The surface in question belongs to a BLUF domain-containing protein from Paraglaciecola; BLUF domains are known as flavin-based sensors of blue light. The patch the binder covers mixes acidic side chains with aromatic and greasy ones, some on helices and some on neighbouring strands. The binder is a nanobody, and residues in both chains are numbered sequentially from the first one shown.

Target sequence: MYQLIYVSDKPSTFTPNDMNDILRSARENNAKYGITGLLVELPEHFIQILEGTQDNVEYIFNLIYEDPRHKNIRVLLTAKTRAREIEAWDMGLSEELDPTQLKDALYILNNFSEKQNFSDIHRQSLKLLLTSLSHK

Starting nanobody: EVQLVESGGGLVQAGGSLRLSCAASGSISRIYSSRWYRQAPGKQRELVASILVTGYTDYVDSVKGRFTISRDNAENTLYLQMNSLKPEDTAVYYCWDLQAGPEPSRYWGQGTQVTVSS

Backbone model:
């Protein structure tokens, strides 16, 4: 299996209807292509982990890349795994996150923005956080 | 209508270097992903390196630290810099693109031979 983690910015024009459209489209496409993962909506950002075959993950990623509701898309990590680690595709809202998990996610993103590079430790910590959230 | 052509292969002694090129021509759209694959005689084709539209790169473990994938978007050319070559790197190397369009299209190059002698 192949995993891809990206972060993106929300446009200033982003609306709740945009979120509903993203969720509907993502559930349909991800189920069709065997994509599992987690999309986390933060106040100013999206973070997503996608898992599936490399060909299908990259195809879904290109749809996200062309979506105007995602700005400044940056890939943080790709990884290969021997077996599927995330069994379904789901979404987490910032208000539904454990306060510690939200703080950890924002800390990692702020360090990425300030430092322009993630360390390997930050990348692995982000992967562990997103994988943990997907099991709830 | 898109054609990918590899070049830069050849015979080299172990420890040497080669730079492979893959030139894209025709009606080229935005390239979302590019890859180098290789296939040794009697073996399955394996992924060697990839680069995403964002610039993110990844490699198979056996070439990490020795090979570097890059892309020149102005020239629509994909590169593979291959250093510290080993006999087990002997293979036909193929480039591959995922490009934009009404339907995203996948293109393969014809391959270039790399032979590493001991």
């Amino acid at each position: 299996m192949y995993q891809l983690i990206y972060v993106s910015d929300k446009p200033s024009t982003f609306t709740p209807n945009d979120m509903n459209d993203i969720l509907r489209s993502a559930r349909e496409n991800n189920a069709k292509y065997g994509i599992t993962g987690l999309l986390v909506e933060l106040p100013e950002h999206f973070i997503q982990i996608l898992e599936g075959t490399q060909d299908n993950v990259e195809y879904i990623f290109n749809l996200i890349y062309e979506d105007p509701r995602h700005k400044n898309i940056r890939v943080l990590l790709t990884a290969k795994t021997r077996a599927r680690e995330i069994e379904a595709w789901d979404m987490g809202l910032s208000e539904e996150l454990d306060p510690t998990q939200l703080k950890d996610a924002l800390y990692i993103l702020n360090n990425f923005s300030e430092k322009q590079n993630f360390s390997d430790i930050h990348r692995q910590s982000l992967k562990l956080l997103l994988t943990s959230l997907s099991h709830k | 209508e898109v054609q990918l052509v590899e070049s830069g292969g050849g015979l080299v002694q172990a420890g040497g270097s080669l730079r492979l090129s893959c030139a894209a021509s025709g009606s080229i759209s935005r390239i979302y992903s590019s890859r180098w694959y290789r296939q040794a005689p009697g073996k399955q084709r394996e992924l060697v390196a990839s680069i995403l539209v964002t610039g993110y790169t990844d490699y198979v473990d056996s070439v990490k630290g020795r090979f570097t994938i890059s892309r020149d978007n102005a020239e629509n050319t994909l590169y593979l810099q291959m250093n510290s070559l080993k006999p087990e790197d002997t293979a036909v190397y193929y480039c591959w693109d995922l490009q934009a369009g009404p339907e995203p299209s996948r293109y393969w190059g014809q391959g270039t031979q790399v032979t590493v002698s001991s």

On the target's helices, the patch includes Gln54, Asp55, Glu58, Tyr59, Phe61, Asn62, Tyr65 and Glu66, with Lys32 and Tyr33 close by. Its strands contribute Val75, Leu77 and Thr78. In the starting design, the binder's first loop (CDR1) faces the acidic helix residues, its second (CDR2) spans Phe61, Tyr65 and the strands, and its third (CDR3) reaches Tyr59 through Pro104.

Structures and outcomes alike are computed, not measured: a model's rating of each interface stands in for binding. Each variant is compared with the reference, meaning the best design so far.

## Variant 1: R35K

Problem: Arg35, in the binder's CDR1, lies against the target's Gln54 and forms salt bridges with Asp55 and Glu58. Can another positively charged residue, lysine, do the same job?

Solution: The change is predicted to impair binding severely, so the reference stays. The model settles on no reliable position for Lys35, leaving no contacts to read. Since lysine keeps the charge, charge alone is probably not enough; arginine's larger, flatter head group may suit two acids better.

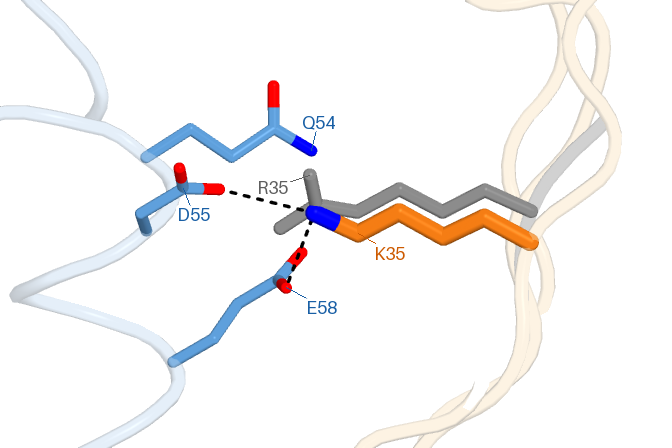
Close-up of R35K near the target's Gln54, Asp55 and Glu58, with the old side chain in gray, the new one in orange and the target's residues in blue. In every panel, a dashed line is a polar contact in that particular model; the discussion ignores those that don't recur across predictions.

## Variant 2: P102R

Problem: Pro102 sits in CDR3 and has no steady contact with the target. Does a long, charged arginine find something to hold there?

Solution: The prediction hardly moves, and the reference is kept. Arg102 only grazes the target's Tyr59. A side chain that gains so little contact would be expected to change little.

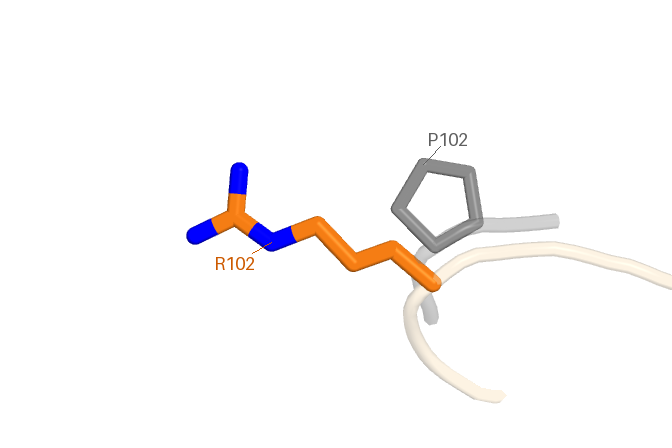
Close-up of P102R, with the old binder laid onto the new pose; no target residue is close enough to be drawn.

## Variant 3: Y56F

Problem: Tyr56 in CDR2 rests against the target's Val75, Leu77 and Thr78, and its side chain hydrogen-bonds to the backbone of Thr78. Phenylalanine keeps the ring but drops the hydroxyl. How much does that hydroxyl matter?

Solution: The change is predicted to be harmless, neither a gain nor a real loss, so the reference is unchanged. Phe56 keeps all three packing contacts and loses the hydrogen bond. The aromatic ring, it seems, carries most of this residue's value.

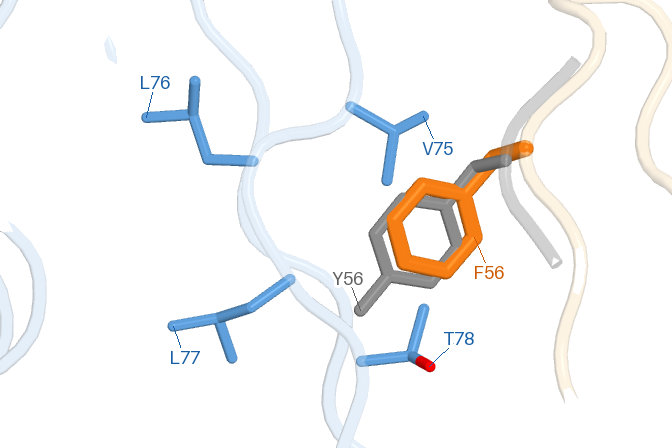
Close-up of Y56F beside the target's Val75, Leu76, Leu77 and Thr78.

## Variant 4: R35D

Problem: Back at Arg35, with its contact to the target's Gln54 and its salt bridges to Asp55 and Glu58, the charge is now reversed. What does aspartate do in this spot?

Solution: The modelled interface deteriorates sharply, and the reference stands. Asp35 has no dependable placement in the model. The likely reason is simple: a negative side chain facing two negative ones should be repelled, not held.

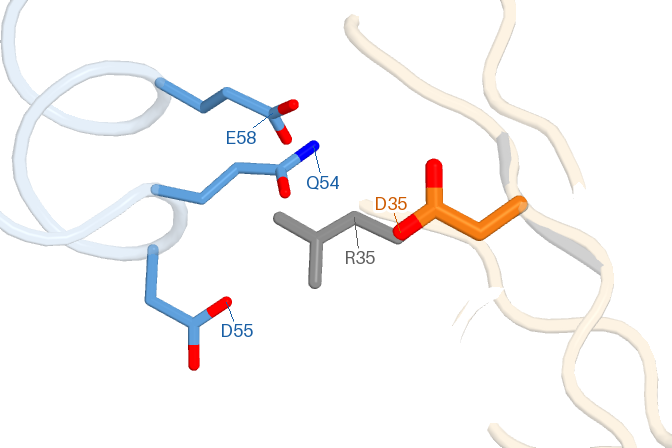
Close-up of R35D, laid onto the earlier design's pose, near the target's Gln54, Asp55 and Glu58.

## Variant 5: Q99P + E103G

Problem: Gln99 and Glu103 are both CDR3 residues without a steady contact in the reference. Can the loop take a proline and a glycine in their place?

Solution: Together the two changes leave the prediction about where it was, and neither is carried forward. Pro99 still touches nothing steadily, Gly103 just brushes the target's Tyr59, and the neighbouring Pro104 loses its packing on that same tyrosine. Replacing two idle side chains probably costs little, though small opposing effects could also cancel out.

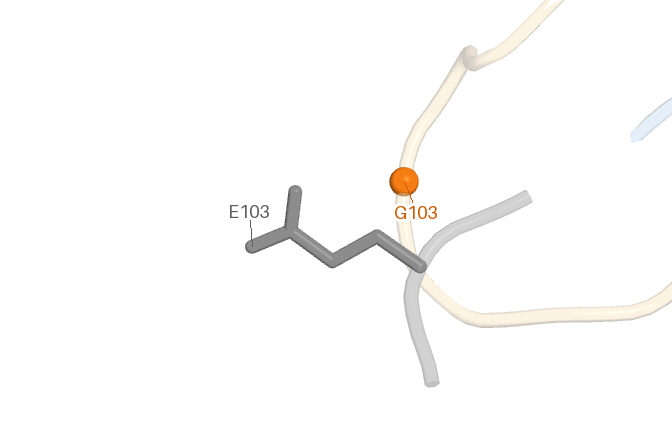
Close-up of E103G, with the old binder laid onto the new pose; no target residue is close enough to be drawn.

## Variant 6: Y56G

Problem: Tyr56 packs against the target's Val75, Leu77 and Thr78 and hydrogen-bonds to the backbone of Thr78. Glycine removes the whole side chain. Can the rest of the interface make up for it?

Solution: This variant comes out far behind in the prediction, and the reference remains. No trustworthy pose emerges for Gly56. With no side chain, glycine cannot cover the strand residues, which fits the idea that the ring is what counts here.

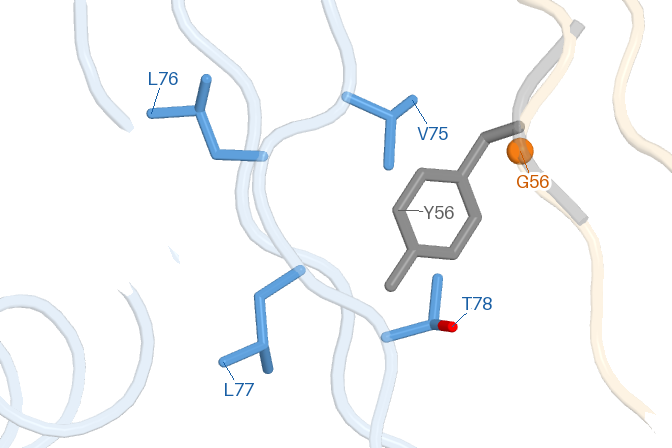
Close-up of Y56G beside the target's Val75, Leu76, Leu77 and Thr78.

## Variant 7: R35F + Y56V

Problem: Two contact residues change at once. Arg35 touches the target's Gln54 and pairs with Asp55 and Glu58; Tyr56 covers Val75, Leu77 and Thr78 and hydrogen-bonds to the backbone of Thr78. Will greasy replacements, phenylalanine and valine, serve instead?

Solution: The pair is predicted to be very harmful, and the reference does not change. Neither new residue is placed with confidence. Phenylalanine has no charge to offer the two acids, which may explain much of the loss, but the share due to valine cannot be separated.

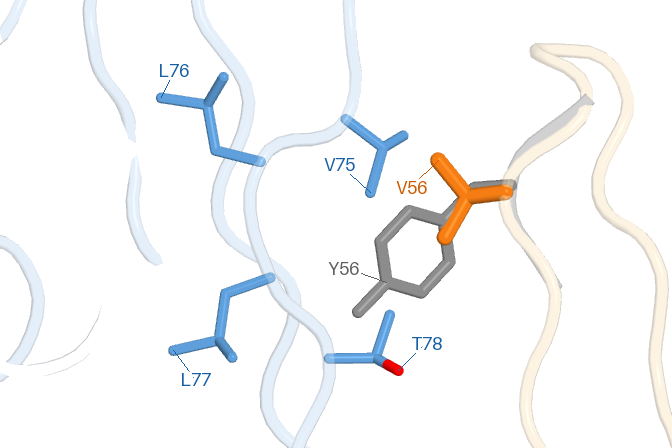
Close-up of Y56V, laid onto the earlier design's pose, beside the target's Val75, Leu76, Leu77 and Thr78.

## Variant 8: R35N

Problem: Asparagine is polar like arginine, but shorter and uncharged. Can it replace Arg35, which contacts the target's Gln54 and forms salt bridges with Asp55 and Glu58?

Solution: The modelled interaction gets much weaker, so Arg35 stays. The model gives Asn35 no clear position. Polarity without positive charge is apparently too little for this acidic spot.

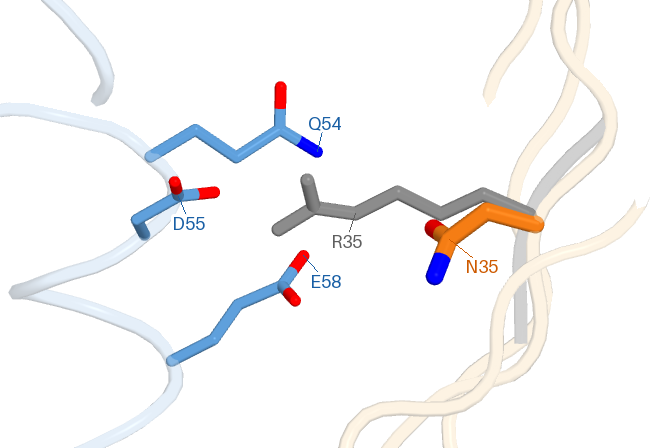
Close-up of R35N, laid onto the earlier design's pose, near the target's Gln54, Asp55 and Glu58.

## Variant 9: T54S + R106H

Problem: Thr54 in CDR2 packs against the target's Phe61, Tyr65 and Val75, while Arg106 in CDR3 only skims Asp55 and Tyr59. What happens when the first is trimmed to serine and the second becomes histidine?

Solution: The variant is predicted to improve binding, and both changes carry forward into a new reference. Ser54 keeps Phe61 and Tyr65 but lets go of Val75, and His106 has no steady contact. Elsewhere, the binder's Val53 now also packs on Phe61 and Asn62, Glu103 forms a salt bridge with Lys32, and Tyr56 loses Leu77. The new pairing of opposite charges may help, but the gain cannot be assigned to either change.

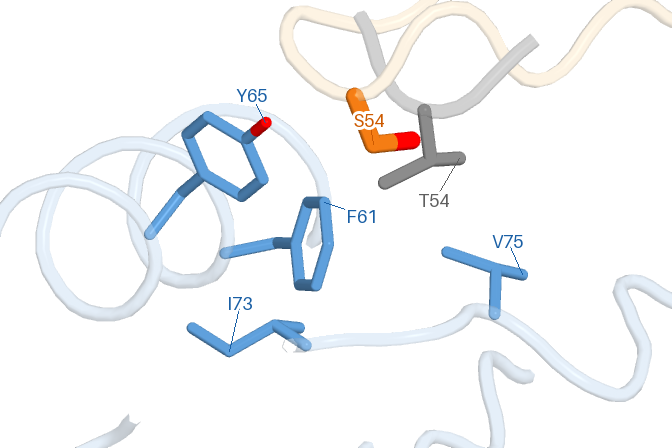
Close-up of T54S near the target's Phe61, Tyr65, Ile73 and Val75.

## Variant 10: R30Y + S54R

Problem: In the new reference, CDR1's Arg30 packs on the target's Glu66 and forms a salt bridge with it, while Ser54 sits against Phe61 and Tyr65. Can tyrosine and arginine take over these places?

Solution: The modelled interface gets much worse, and the reference is kept. Neither Tyr30 nor Arg54 has a pose worth reading. A long, charged arginine may fit poorly where a small serine sat against aromatic rings, but the two changes were not tested apart.

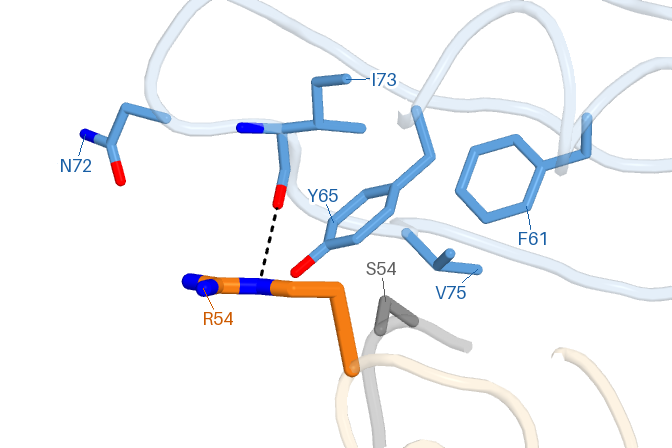
Close-up of S54R near the target's Phe61, Tyr65, Asn72, Ile73 and Val75.

## Variant 11: R35N

Problem: The same asparagine change is now made in the updated reference, where Arg35 still touches the target's Gln54 and pairs with Asp55 and Glu58. Does the altered background make it more tolerable?

Solution: No. The variant again falls far behind in the prediction, and the reference holds. Asn35 is once more without a reliable position. The need for a positive charge beside the two acids appears to persist in the new background.

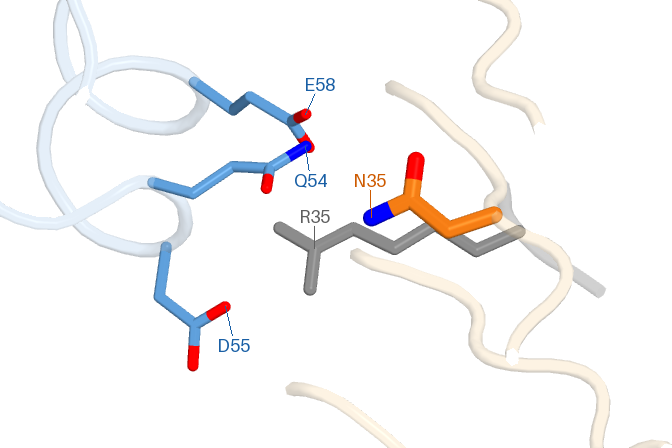
Close-up of R35N in the updated reference, near the target's Gln54, Asp55 and Glu58.

## Variant 12: L52F

Problem: Leu52 in CDR2 packs on the target's Glu58 and Phe61. Phenylalanine is also greasy, but larger and aromatic. Is it a fair exchange?

Solution: The change is predicted to impair binding badly, and Leu52 is retained. The model cannot place Phe52 with any assurance. Both residues are hydrophobic, so size is the likelier culprit: the bigger ring may not fit the space leucine fills.

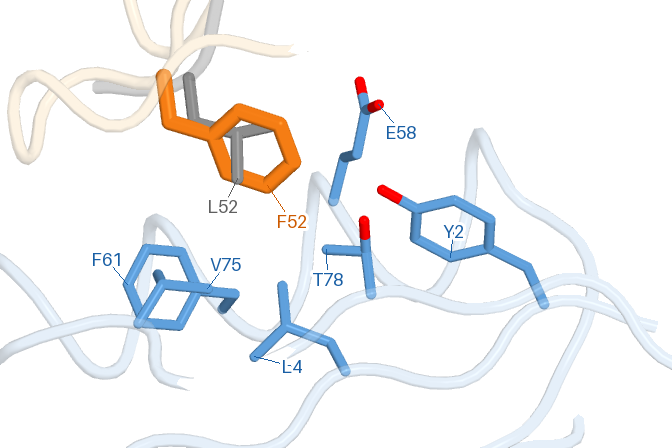
Close-up of L52F near the target's Tyr2, Leu4, Glu58, Phe61, Val75 and Thr78.

## Variant 13: Y32D + V53Q

Problem: Tyr32 in CDR1 lies on the target's Asn62 and Glu66, and Val53 in CDR2 packs on Phe61, Asn62 and Tyr65. Can aspartate and glutamine, both more polar, hold the same ground?

Solution: Together they are predicted to be very harmful, and the reference stays as it is. Neither residue receives a convincing pose. Asp32 would bring a negative charge close to the target's Glu66, a plausible source of repulsion, yet the part played by Gln53 remains unknown.

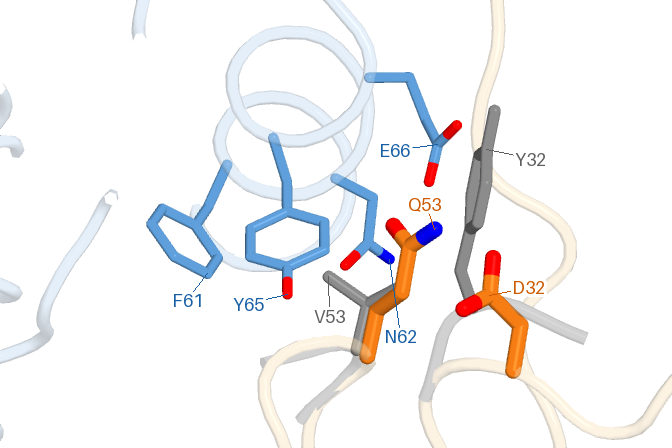
Close-up of V53Q and Y32D, laid onto the earlier design's pose, near the target's Phe61, Asn62, Tyr65 and Glu66.

## Variant 14: Y32H + R35Y

Problem: Tyr32 packs on the target's Asn62 and Glu66; Arg35 contacts Gln54 and forms salt bridges with Asp55 and Glu58. What if histidine replaces the first and tyrosine the second?

Solution: The prediction drops steeply, and neither change is adopted. Both new side chains lack a dependable position. Tyrosine is large but carries no positive charge for Asp55 and Glu58, a likely contributor, while the effect of His32 cannot be isolated.

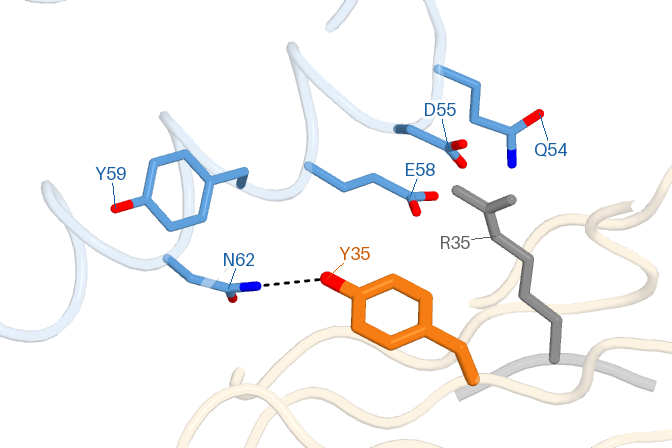
Close-up of R35Y near the target's Gln54, Asp55, Glu58, Tyr59 and Asn62.

## Variant 15: S50K + E103I

Problem: Ser50 in CDR2 merely skims the target's Gln54. Glu103 is now busy: it has a salt bridge with Lys32, a hydrogen bond to Tyr33 and a backbone hydrogen bond to Tyr59. What do lysine and isoleucine do in their places?

Solution: The modelled interaction becomes far weaker, and the reference is untouched. Neither newcomer can be placed reliably. Isoleucine cannot form a salt bridge with Lys32, which may account for some of the loss, though Lys50 could be responsible too.

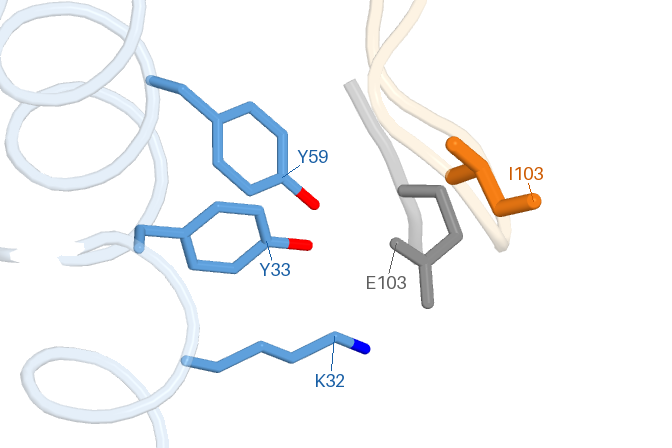
Close-up of E103I, laid onto the earlier design's pose, near the target's Lys32, Tyr33 and Tyr59.

## Variant 16: I31Y

Problem: Ile31 in CDR1 has no steady contact, although the target's Tyr65 and Glu66 are part of the nearby surface. Can a tyrosine at this position reach them?

Solution: The variant comes out ahead in the prediction, and I31Y joins the reference. Tyr31 packs on Tyr65 and Glu66, and the backbone of the binder's Leu98 gains a hydrogen bond to Asn62. In exchange, Arg30 loses its salt bridge with Glu66, and Tyr32 loses its packing on Asn62 and Glu66. An aromatic side chain resting on the target's own tyrosine probably outweighs those losses.

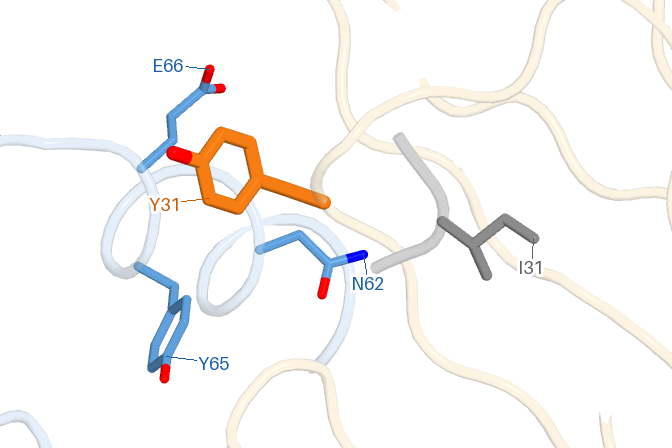
Close-up of I31Y, with the old binder laid onto the new pose, near the target's Asn62, Tyr65 and Glu66.

## Variant 17: S33Q + Y56A

Problem: Ser33 in CDR1 hydrogen-bonds to the target's Glu58, and Tyr56 packs on Val75 and Thr78. Can a longer polar residue, glutamine, and a much smaller one, alanine, replace them?

Solution: The pair is predicted to impair binding greatly, so the reference remains. Gln33 and Ala56 both lack a readable pose. Alanine is too small to cover what a tyrosine ring covers, which may explain part of the result; Gln33's share is unclear.

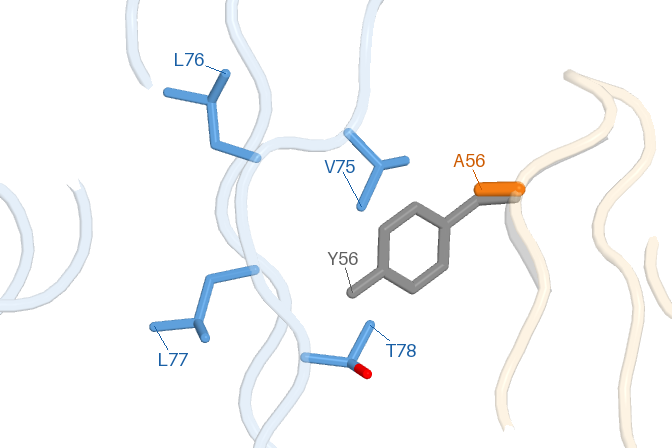
Close-up of Y56A, laid onto the earlier design's pose, beside the target's Val75, Leu76, Leu77 and Thr78.

## Variant 18: Y32T + R35G

Problem: Tyr32 now only grazes the target's Asn62, whereas Arg35 still touches Gln54 and pairs with Asp55 and Glu58. What follows when threonine and glycine take their places?

Solution: The modelled interface deteriorates heavily, and neither change is kept. No solid placement is found for Thr32 or Gly35. Glycine has no side chain with which to answer the two acids, the likelier cause given how little Tyr32 was touching.

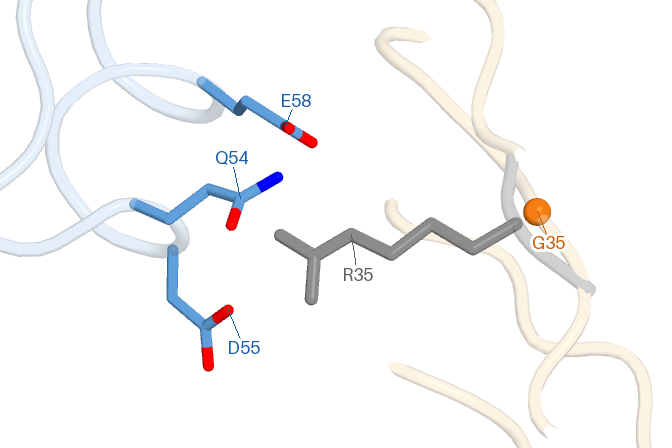
Close-up of R35G, laid onto the earlier design's pose, near the target's Gln54, Asp55 and Glu58.

## The best design

The overall best is the reference after I31Y, which also carries T54S and R106H. It is predicted to be far better than the starting design, though the model is only moderately confident in its interface.

Final nanobody: EVQLVESGGGLVQAGGSLRLSCAASGSISRYYSSRWYRQAPGKQRELVASILVSGYTDYVDSVKGRFTISRDNAENTLYLQMNSLKPEDTAVYYCWDLQAGPEPSHYWGQGTQVTVSS

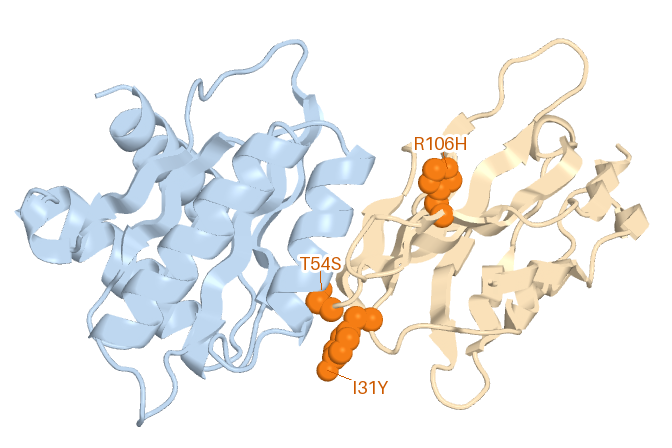
The whole final complex, with the target in pale blue, the binder in pale orange and the side chains that differ from the start as orange spheres.

## What this target wants from a binder

The predictions favor an arginine at position 35 above all, set against the target's Asp55 and Glu58. Lysine, aspartate and asparagine each fail there alone, and phenylalanine, tyrosine and glycine fail in company with other changes.

Position 56 calls for an aromatic ring over the strand residues Val75 and Thr78. Phenylalanine does about as well as tyrosine, while glycine does far worse; valine and alanine also appear in losing pairs. Leucine suits position 52, and a larger phenylalanine is best avoided.

Near Phe61 and Tyr65, the best design has valine at 53 and a small serine at 54. Polar glutamine at 53 and bulky, charged arginine at 54 look risky, but each was tried only alongside another change. At position 31, tyrosine adds useful contact with Tyr65 and Glu66.

In CDR3, a glutamate at 103 can pair with the target's Lys32. Its worth depends on context: losing it was harmless before that contact formed, and the later loss came with a second change. Position 102 seems tolerant, at least in the starting design. Ser33's hydrogen bond to Glu58 is worth keeping, though its value was never tested alone.